Designing a minibinder for Slackia Cas2

A tyrosine in a target loop, with a tryptophan two residues away, marks this site on the CRISPR-associated endonuclease Cas2 from Slackia. The site also spans largely hydrophobic strands, which an 80-residue minibinder meets mainly with its second and third helices.

Target: MGGALRCYLVCYDIADEKRLRKVHRIIKGYGIPWQYSFFFCRISRMDILQMKADLREAINGRDDQILVLDMGESLDDAVDSVDVLGRPLNKPDVDLVII

Starting binder: SEIEKLKKEIKKLLKEFKELAKKSDYFWYQIYLFMKKIIEKDLENLAKNPGGPEQLKFVIKILKKIIKKLKEKLKKKEKQ

Folding the sequences together gives this model.
């Protein structure tokens, strides 16, 4: 029947206070902010896509990092996926072992 | 105290998260490192703020959910 709401946990490490305040303003429009580095929301897939776009514009791709964890339809569900905004996590690269 | 018990539980869960992430893959280990940094950086501030115990309980709930995910992932990996 209509689009399902999903639970998202947003964990962020923002290096600049001005950018941090902007990040806080963005997430406040989507749910209940936690103090400091955590934000939980229950929103649609379209809303999370918009929030990610807004966050990408607000952060510095070299200095900042945001993890967006898709927690599923309720907090009782297992974590579905994780997305990283900003500075990428260091990944093991079997293809980069060539050198 | 309640706060000290909650902080100890968080540290216990972070240890379990670490071990499961190490067994899972490099990506999950990097997620562990990121979350550990954030949680430990703010742990004292979370405990001191109004509503601190509820925030600590929420962190505990989140860690348990991640641990559940990793256990399920590892169980699936063992079947392959």
């Amino acid at each position: 029947m209509g689009g399902a709401l999903r639970c998202y946990l947003v964990c962020y490490d923002i290096a600049d206070e001005k950018r941090l305040r902007k990040v806080h303003r963005i997430i406040k429009g989507y749910g209940i902010p936690w103090q400091y580095s955590f934000f939980f929301c229950r929103i649609s897939r379209m809303d999370i896509l918009q929030m990610k776009a807004d966050l990408r514009e607000a952060i510095n791709g070299r200095d900042d990092q945001i993890l967006v964890l898709d927690m599923g339809e309720s907090l009782d569900d297992a974590v579905d996926s994780v997305d990283v905004l900003g500075r990428p996590l260091n990944k093991p690269d079997v293809d980069l072992v060539i050198i | 105290s309640e706060i000290e018990k909650l902080k100890k539980e968080i540290k216990k869960l972070l240890k379990e998260f670490k071990e499961l992430a190490k067994k899972s893959d490099y990506f999950w280990y990097q997620i562990y490192l990121f979350m550990k940094k954030i949680i430990e950086k703010d742990l004292e501030n979370l405990a001191k703020n109004p509503g601190g115990p509820e925030q600590l309980k929420f962190v505990i709930k989140i860690l348990k959910k991640i641990i559940k995910k990793l256990k399920e992932k590892l169980k699936k990996k063992e079947k392959q």

All structures here are modelled, and every reported effect rests on a computed assessment of the interface rather than a measurement. Each variant changes the best design so far and is compared with it.

1. What does N45L do in the binder's second helix? The variant is an equally good predicted binder, so the starting design stays. Asn45 rests against the target's Tyr36, whereas leucine finds no steady partner, and the binder's Asn49 loses its hydrogen bond to that tyrosine. Neither contact seems essential here.

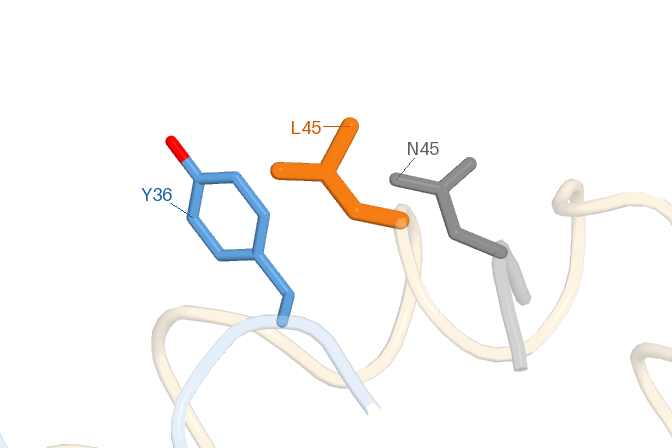
N45L beside target Tyr36, with the old side chain gray, the new one orange and target residues blue. Each close-up shows one of several predicted models, with close polar atoms joined by dashes; the text goes by what most predictions agree on, which may be fewer bonds.

2. How do K41R and I66L fare together? They make a better predicted binder, and both are carried forward. Lys41 only grazes the target's Asp13, but arginine, with its broad charged tip, forms a salt bridge there and hydrogen bonds to the target's Ser37 and Tyr12 backbone. In the third helix, Leu66 settles against the target's Leu69 and Val79, which isoleucine scarcely reaches. Either change could account for the gain.

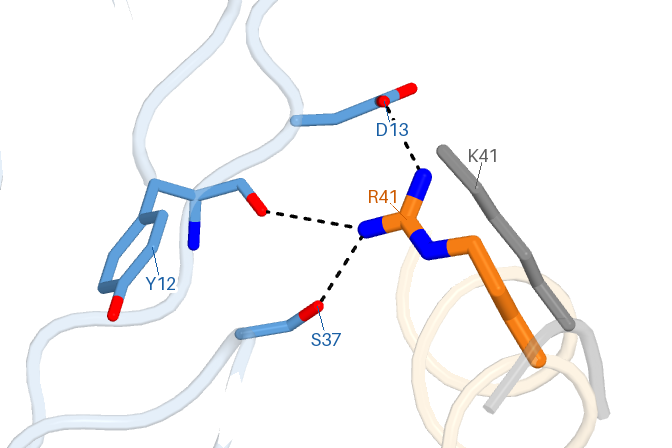
K41R with target Tyr12, Asp13 and Ser37.

3. What follows from F34V with D42T? The result is a poorer predicted binder and is dropped. The binder's Phe34 lies across the target's Cys11, Tyr12, Asp13, Gln65 and Leu67, and valine reaches only Leu67. Thr42 keeps a hydrogen bond to the target's Ser37 but loses aspartate's contacts with the Ser37 backbone and Tyr36. Both positions give something up, so the cost cannot be assigned to one.

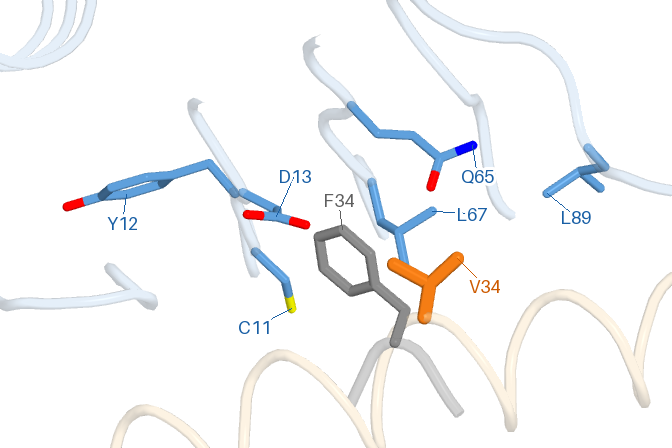
F34V with target Cys11, Tyr12, Asp13, Gln65, Leu67 and Leu89.

4. And R41S combined with K69R? This variant is a poorer predicted binder and is not kept. Serine is short and uncharged, and none of Arg41's bonds to the target's Tyr12, Asp13 and Ser37 survives. The binder's Arg69 still lies against the target's Val79 and adds Ala78, but lacks lysine's hydrogen bond to the Asp80 backbone. Lost polar contacts at either position may be responsible.

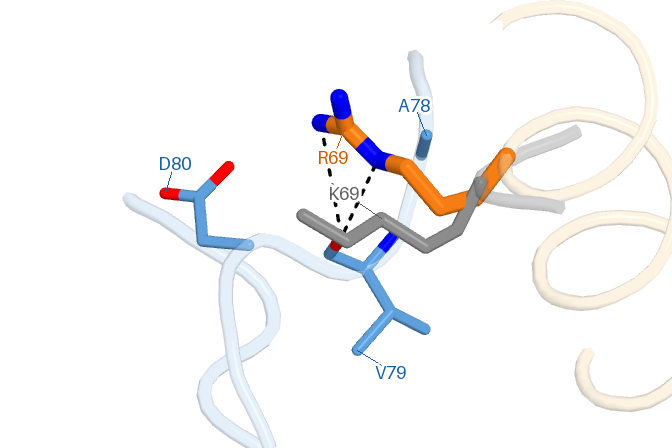
K69R with target Ala78, Val79 and Asp80.

5. What happens with F34L alone? Leucine gives a poorer predicted binder, so Phe34 stays. It holds on to the target's Gln65 and Leu67 but lets go of Cys11, Tyr12 and Asp13. Taken with the valine variant, this suggests that the patch needs the breadth of a flat ring, which smaller hydrophobic side chains cannot supply.

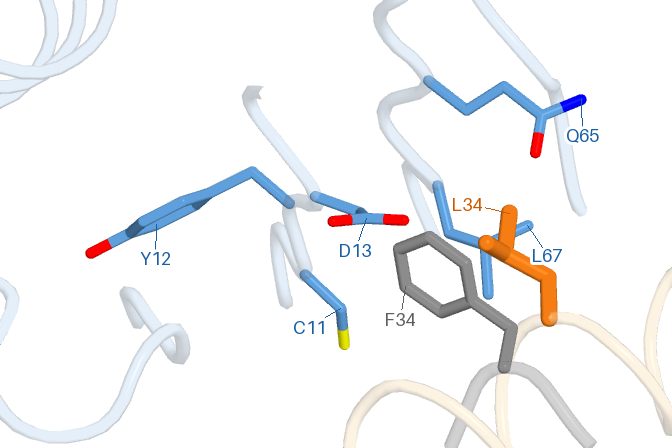
F34L with target Cys11, Tyr12, Asp13, Gln65 and Leu67.

6. Where do Q30F and M35W lead? They yield a far poorer predicted binder and are discarded. Beforehand, the binder's Gln30 rests on the target's Leu89, and its Met35 on the target's Cys11 and Phe38. The variant cannot be placed reliably, so its contacts are unknown. Rigid rings replacing two flexible side chains may crowd the interface.

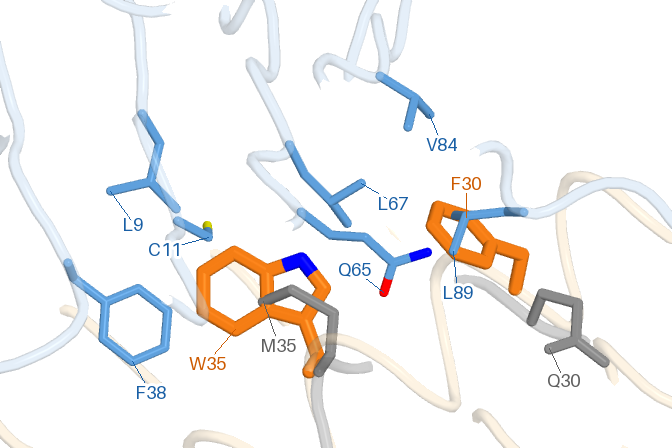
Q30F and M35W laid onto the earlier design's pose, near target Cys11, Phe38, Leu67 and Leu89.

7. What is the effect of removing one carbon with I31V? The variant is a better predicted binder and becomes the best design so far. Val31 keeps isoleucine's contact with the target's Leu67 but gives up Val82. Elsewhere, the binder's Ile62 meets the target's Phe38, and the binder's Lys65 forms a backbone-to-backbone hydrogen bond with the target's Val79. The smaller side chain may let the helices sit more snugly.

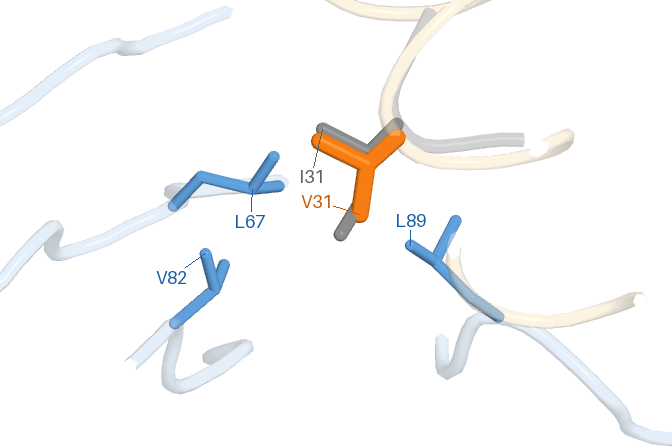
I31V with target Leu67, Val82 and Leu89.

8. How does N45L behave alongside L66Y? The pair makes a far poorer predicted binder and is set aside. Asn45 touches the target's Tyr36 and Leu66 its Leu69 and Val79, but no dependable pose emerges once they are replaced. Since N45L alone is neutral in the starting design, suspicion falls on Tyr66, whose bulk and hydroxyl may not suit that hydrophobic spot.

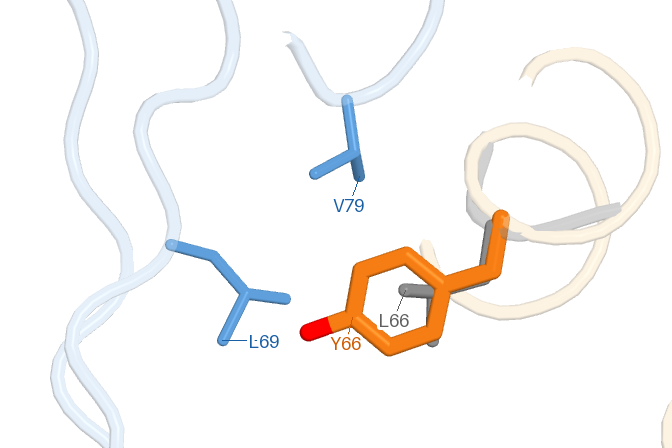
L66Y laid onto the earlier design's pose, beside target Leu69 and Val79.

9. What comes of M35I? It gives a poorer predicted binder, and methionine remains. Met35 reaches the target's Cys11 and Phe38, while isoleucine merely brushes Cys11. Both contacts gained with I31V disappear too. A slender, flexible chain probably fits here more easily than one that branches near the backbone.

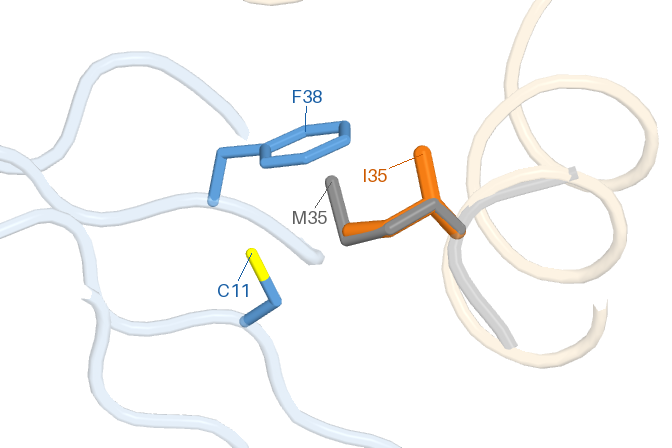
M35I with target Cys11 and Phe38.

10. What about Q30E with K61Y? This variant is neither a better nor a poorer predicted binder, and is not adopted. Glu30 keeps glutamine's contact with the target's Leu89 and adds Asn90, while Tyr61 lies on the target's Leu75 as lysine does. The binder's Arg41 loses its bond to the target's Tyr12 backbone. With the packing largely preserved, the shifts in charge appear tolerable.

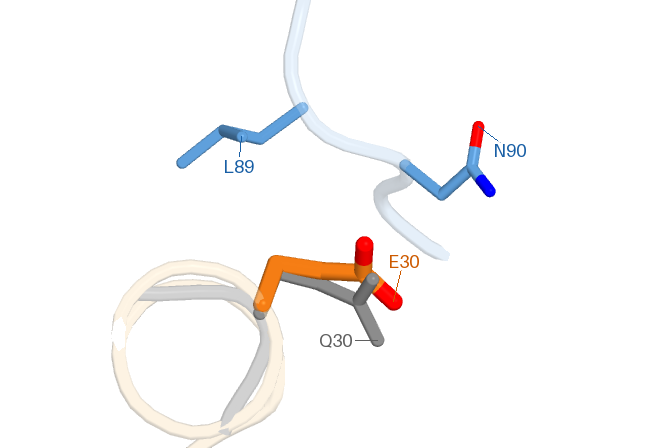
Q30E with target Leu89 and Asn90.

11. How does the design respond to N49V and K69N? It becomes a far poorer predicted binder, so both are dropped. Asn49, in a binder loop, only skims the target's Tyr36, and valine has no lasting contact. The binder's Lys69 lies along the target's Val79 and bonds to the Asp80 backbone, whereas the shorter asparagine hardly reaches Asp77 and Val79. That is the larger visible loss, though valine could also disturb the loop.

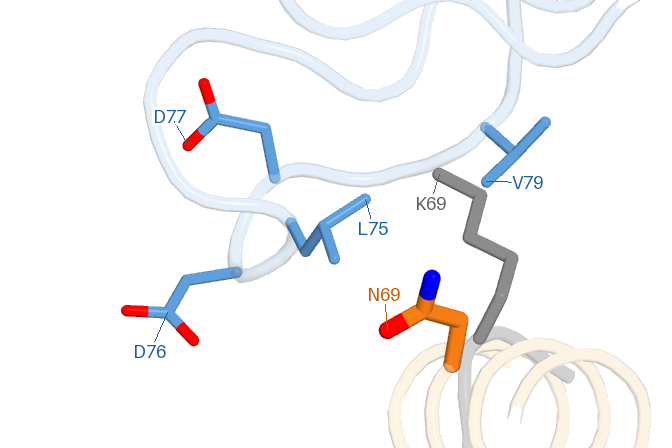
K69N, with the old binder laid onto the new pose, near target Leu75, Asp76, Asp77 and Val79.

12. What do D42S and Q55E bring? The outcome is a comparable predicted binder, and the best design so far stands. Ser42 trades aspartate's contact with the target's Tyr36 and hydrogen bonds to Ser37 for a contact with Phe38. In the third helix, Glu55 touches the target's Gln35 in place of glutamine's bond to the Trp34 backbone. The lost bonds are apparently dispensable or offset.

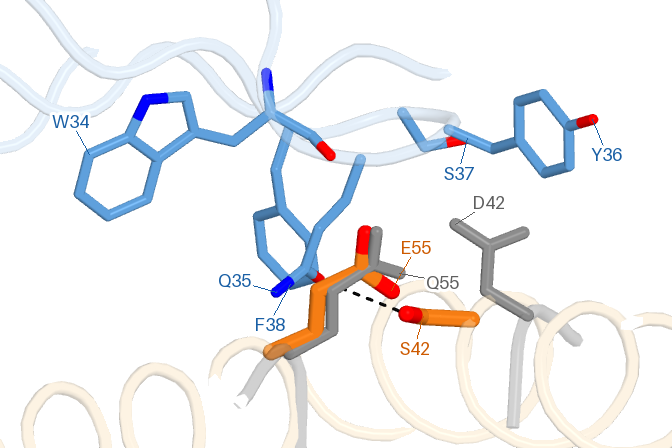
D42S and Q55E with target Trp34, Gln35, Tyr36, Ser37 and Phe38.

13. What results from F27L with I38L? A far poorer predicted binder results, and neither change is kept. The binder's Phe27 covers the target's Val82, Val84 and Leu89, while leucine only grazes Leu89. Its Leu38 retains isoleucine's contacts with the target's Cys11, Ser37 and Phe38 and adds Asp13. Losing the ring looks the likelier cause, although this pair does not isolate it.

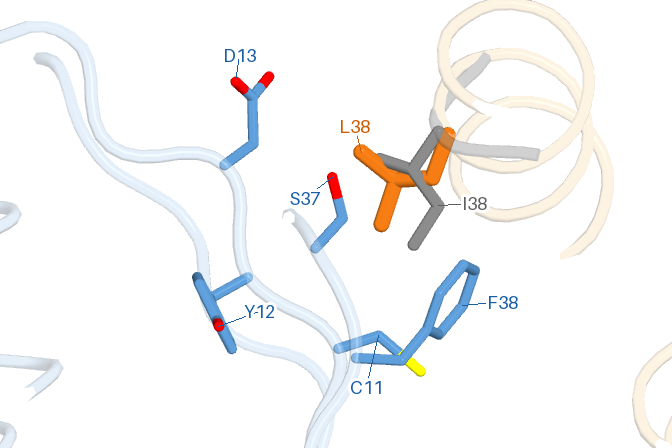
I38L with target Cys11, Tyr12, Asp13, Ser37 and Phe38.

14. How do D42E and N45Y turn out? Together they give a better predicted binder, and both are carried forward. One carbon longer than aspartate, Glu42 keeps the hydrogen bonds to the target's Ser37, adds one to the Tyr36 backbone, and extends its packing to Gln35 and Phe38. Tyr45 offers a ring to the target's Tyr36, which the binder's Arg41 now also touches while releasing Ser37. Fuller coverage of this loop may explain the gain, but the two changes are not separated.

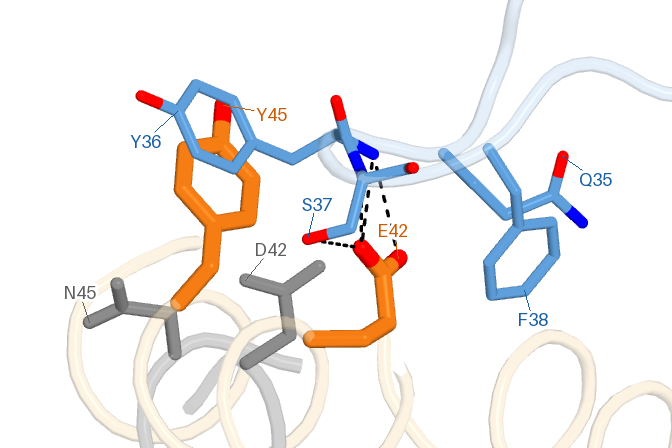
D42E and N45Y with target Gln35, Tyr36, Ser37 and Phe38.

15. What does E72L do in the third helix? It leaves an equivalent predicted binder and is not retained. Glutamate and leucine alike only brush the target's Ala78, so this position seems too peripheral for the swap to matter.

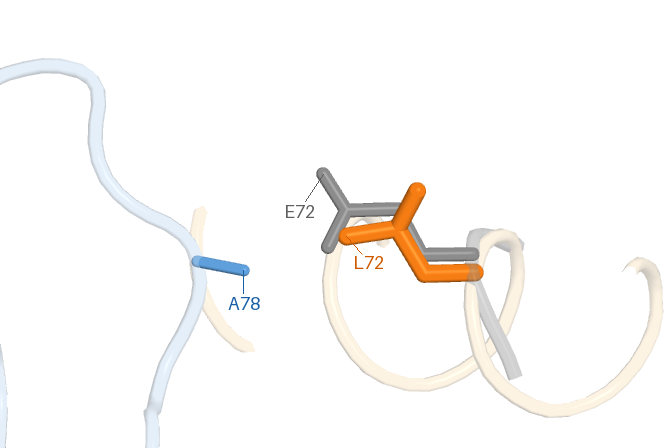
E72L beside target Ala78.

16. What is the result of F27M? The variant is a far poorer predicted binder, so Phe27 stays. Methionine keeps the target's Leu89 but loses Val82 and Val84, and the binder's Lys37, Ile38 and Arg41 each shed a contact further along the helix. This single change supports what the leucine variant hints: the ring probably anchors this end of the interface.

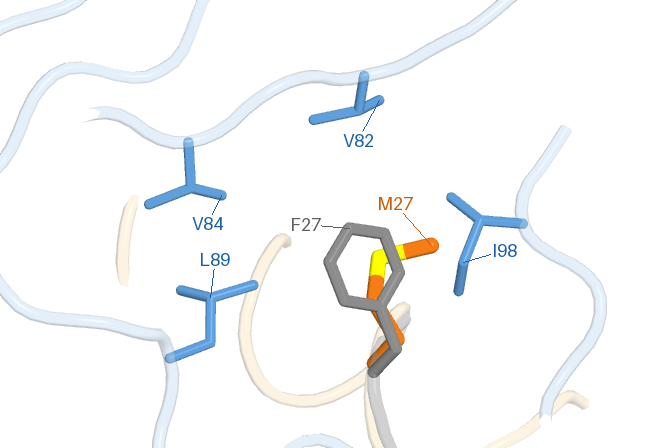
F27M with target Val82, Val84, Leu89 and Ile98.

The best design overall is variant 14, which carries I31V, K41R, D42E, N45Y and I66L. It is a far better predicted binder than the starting design, and its interface is modelled with confidence.

Final binder: SEIEKLKKEIKKLLKEFKELAKKSDYFWYQVYLFMKKIIERELEYLAKNPGGPEQLKFVIKILKKLIKKLKEKLKKKEKQ

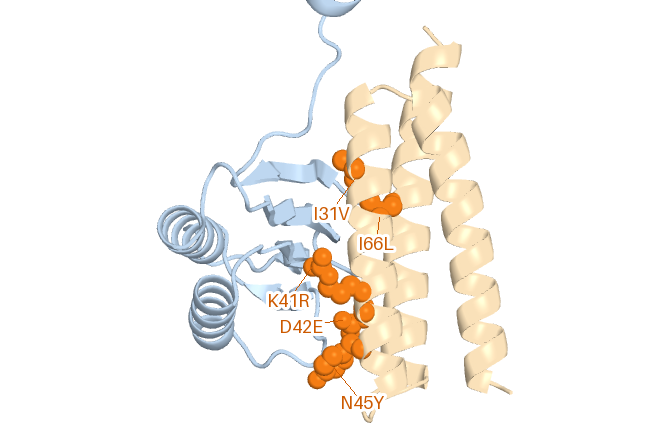
The final complex, with the target pale blue, the binder pale orange and side chains that differ from the start as orange spheres.

For the target's strands, the predictions favor two aromatic rings from the binder: Phe27 over Val82, Val84 and Leu89, and Phe34 over Cys11, Tyr12, Asp13, Gln65 and Leu67. Between them, a compact valine at binder position 31 suits the target's Leu67, and a flexible methionine at 35 suits its Cys11.

On evidence from paired changes, the predictions also favor the binder's Arg41 opposite the target's Asp13, and its Glu42 and Tyr45 against the target loop around Tyr36 and Ser37. In the third helix, they favor Leu66 on the target's Leu69 and Val79, and Lys69 reaching the target's Asp80 backbone.

The clearest things to avoid are smaller aliphatic side chains at binder positions 27 and 34, and isoleucine at 35. Less certainly, the predictions disfavor short side chains at 41 and 69, tyrosine at 66, and bulky rings at 30 and 35 together.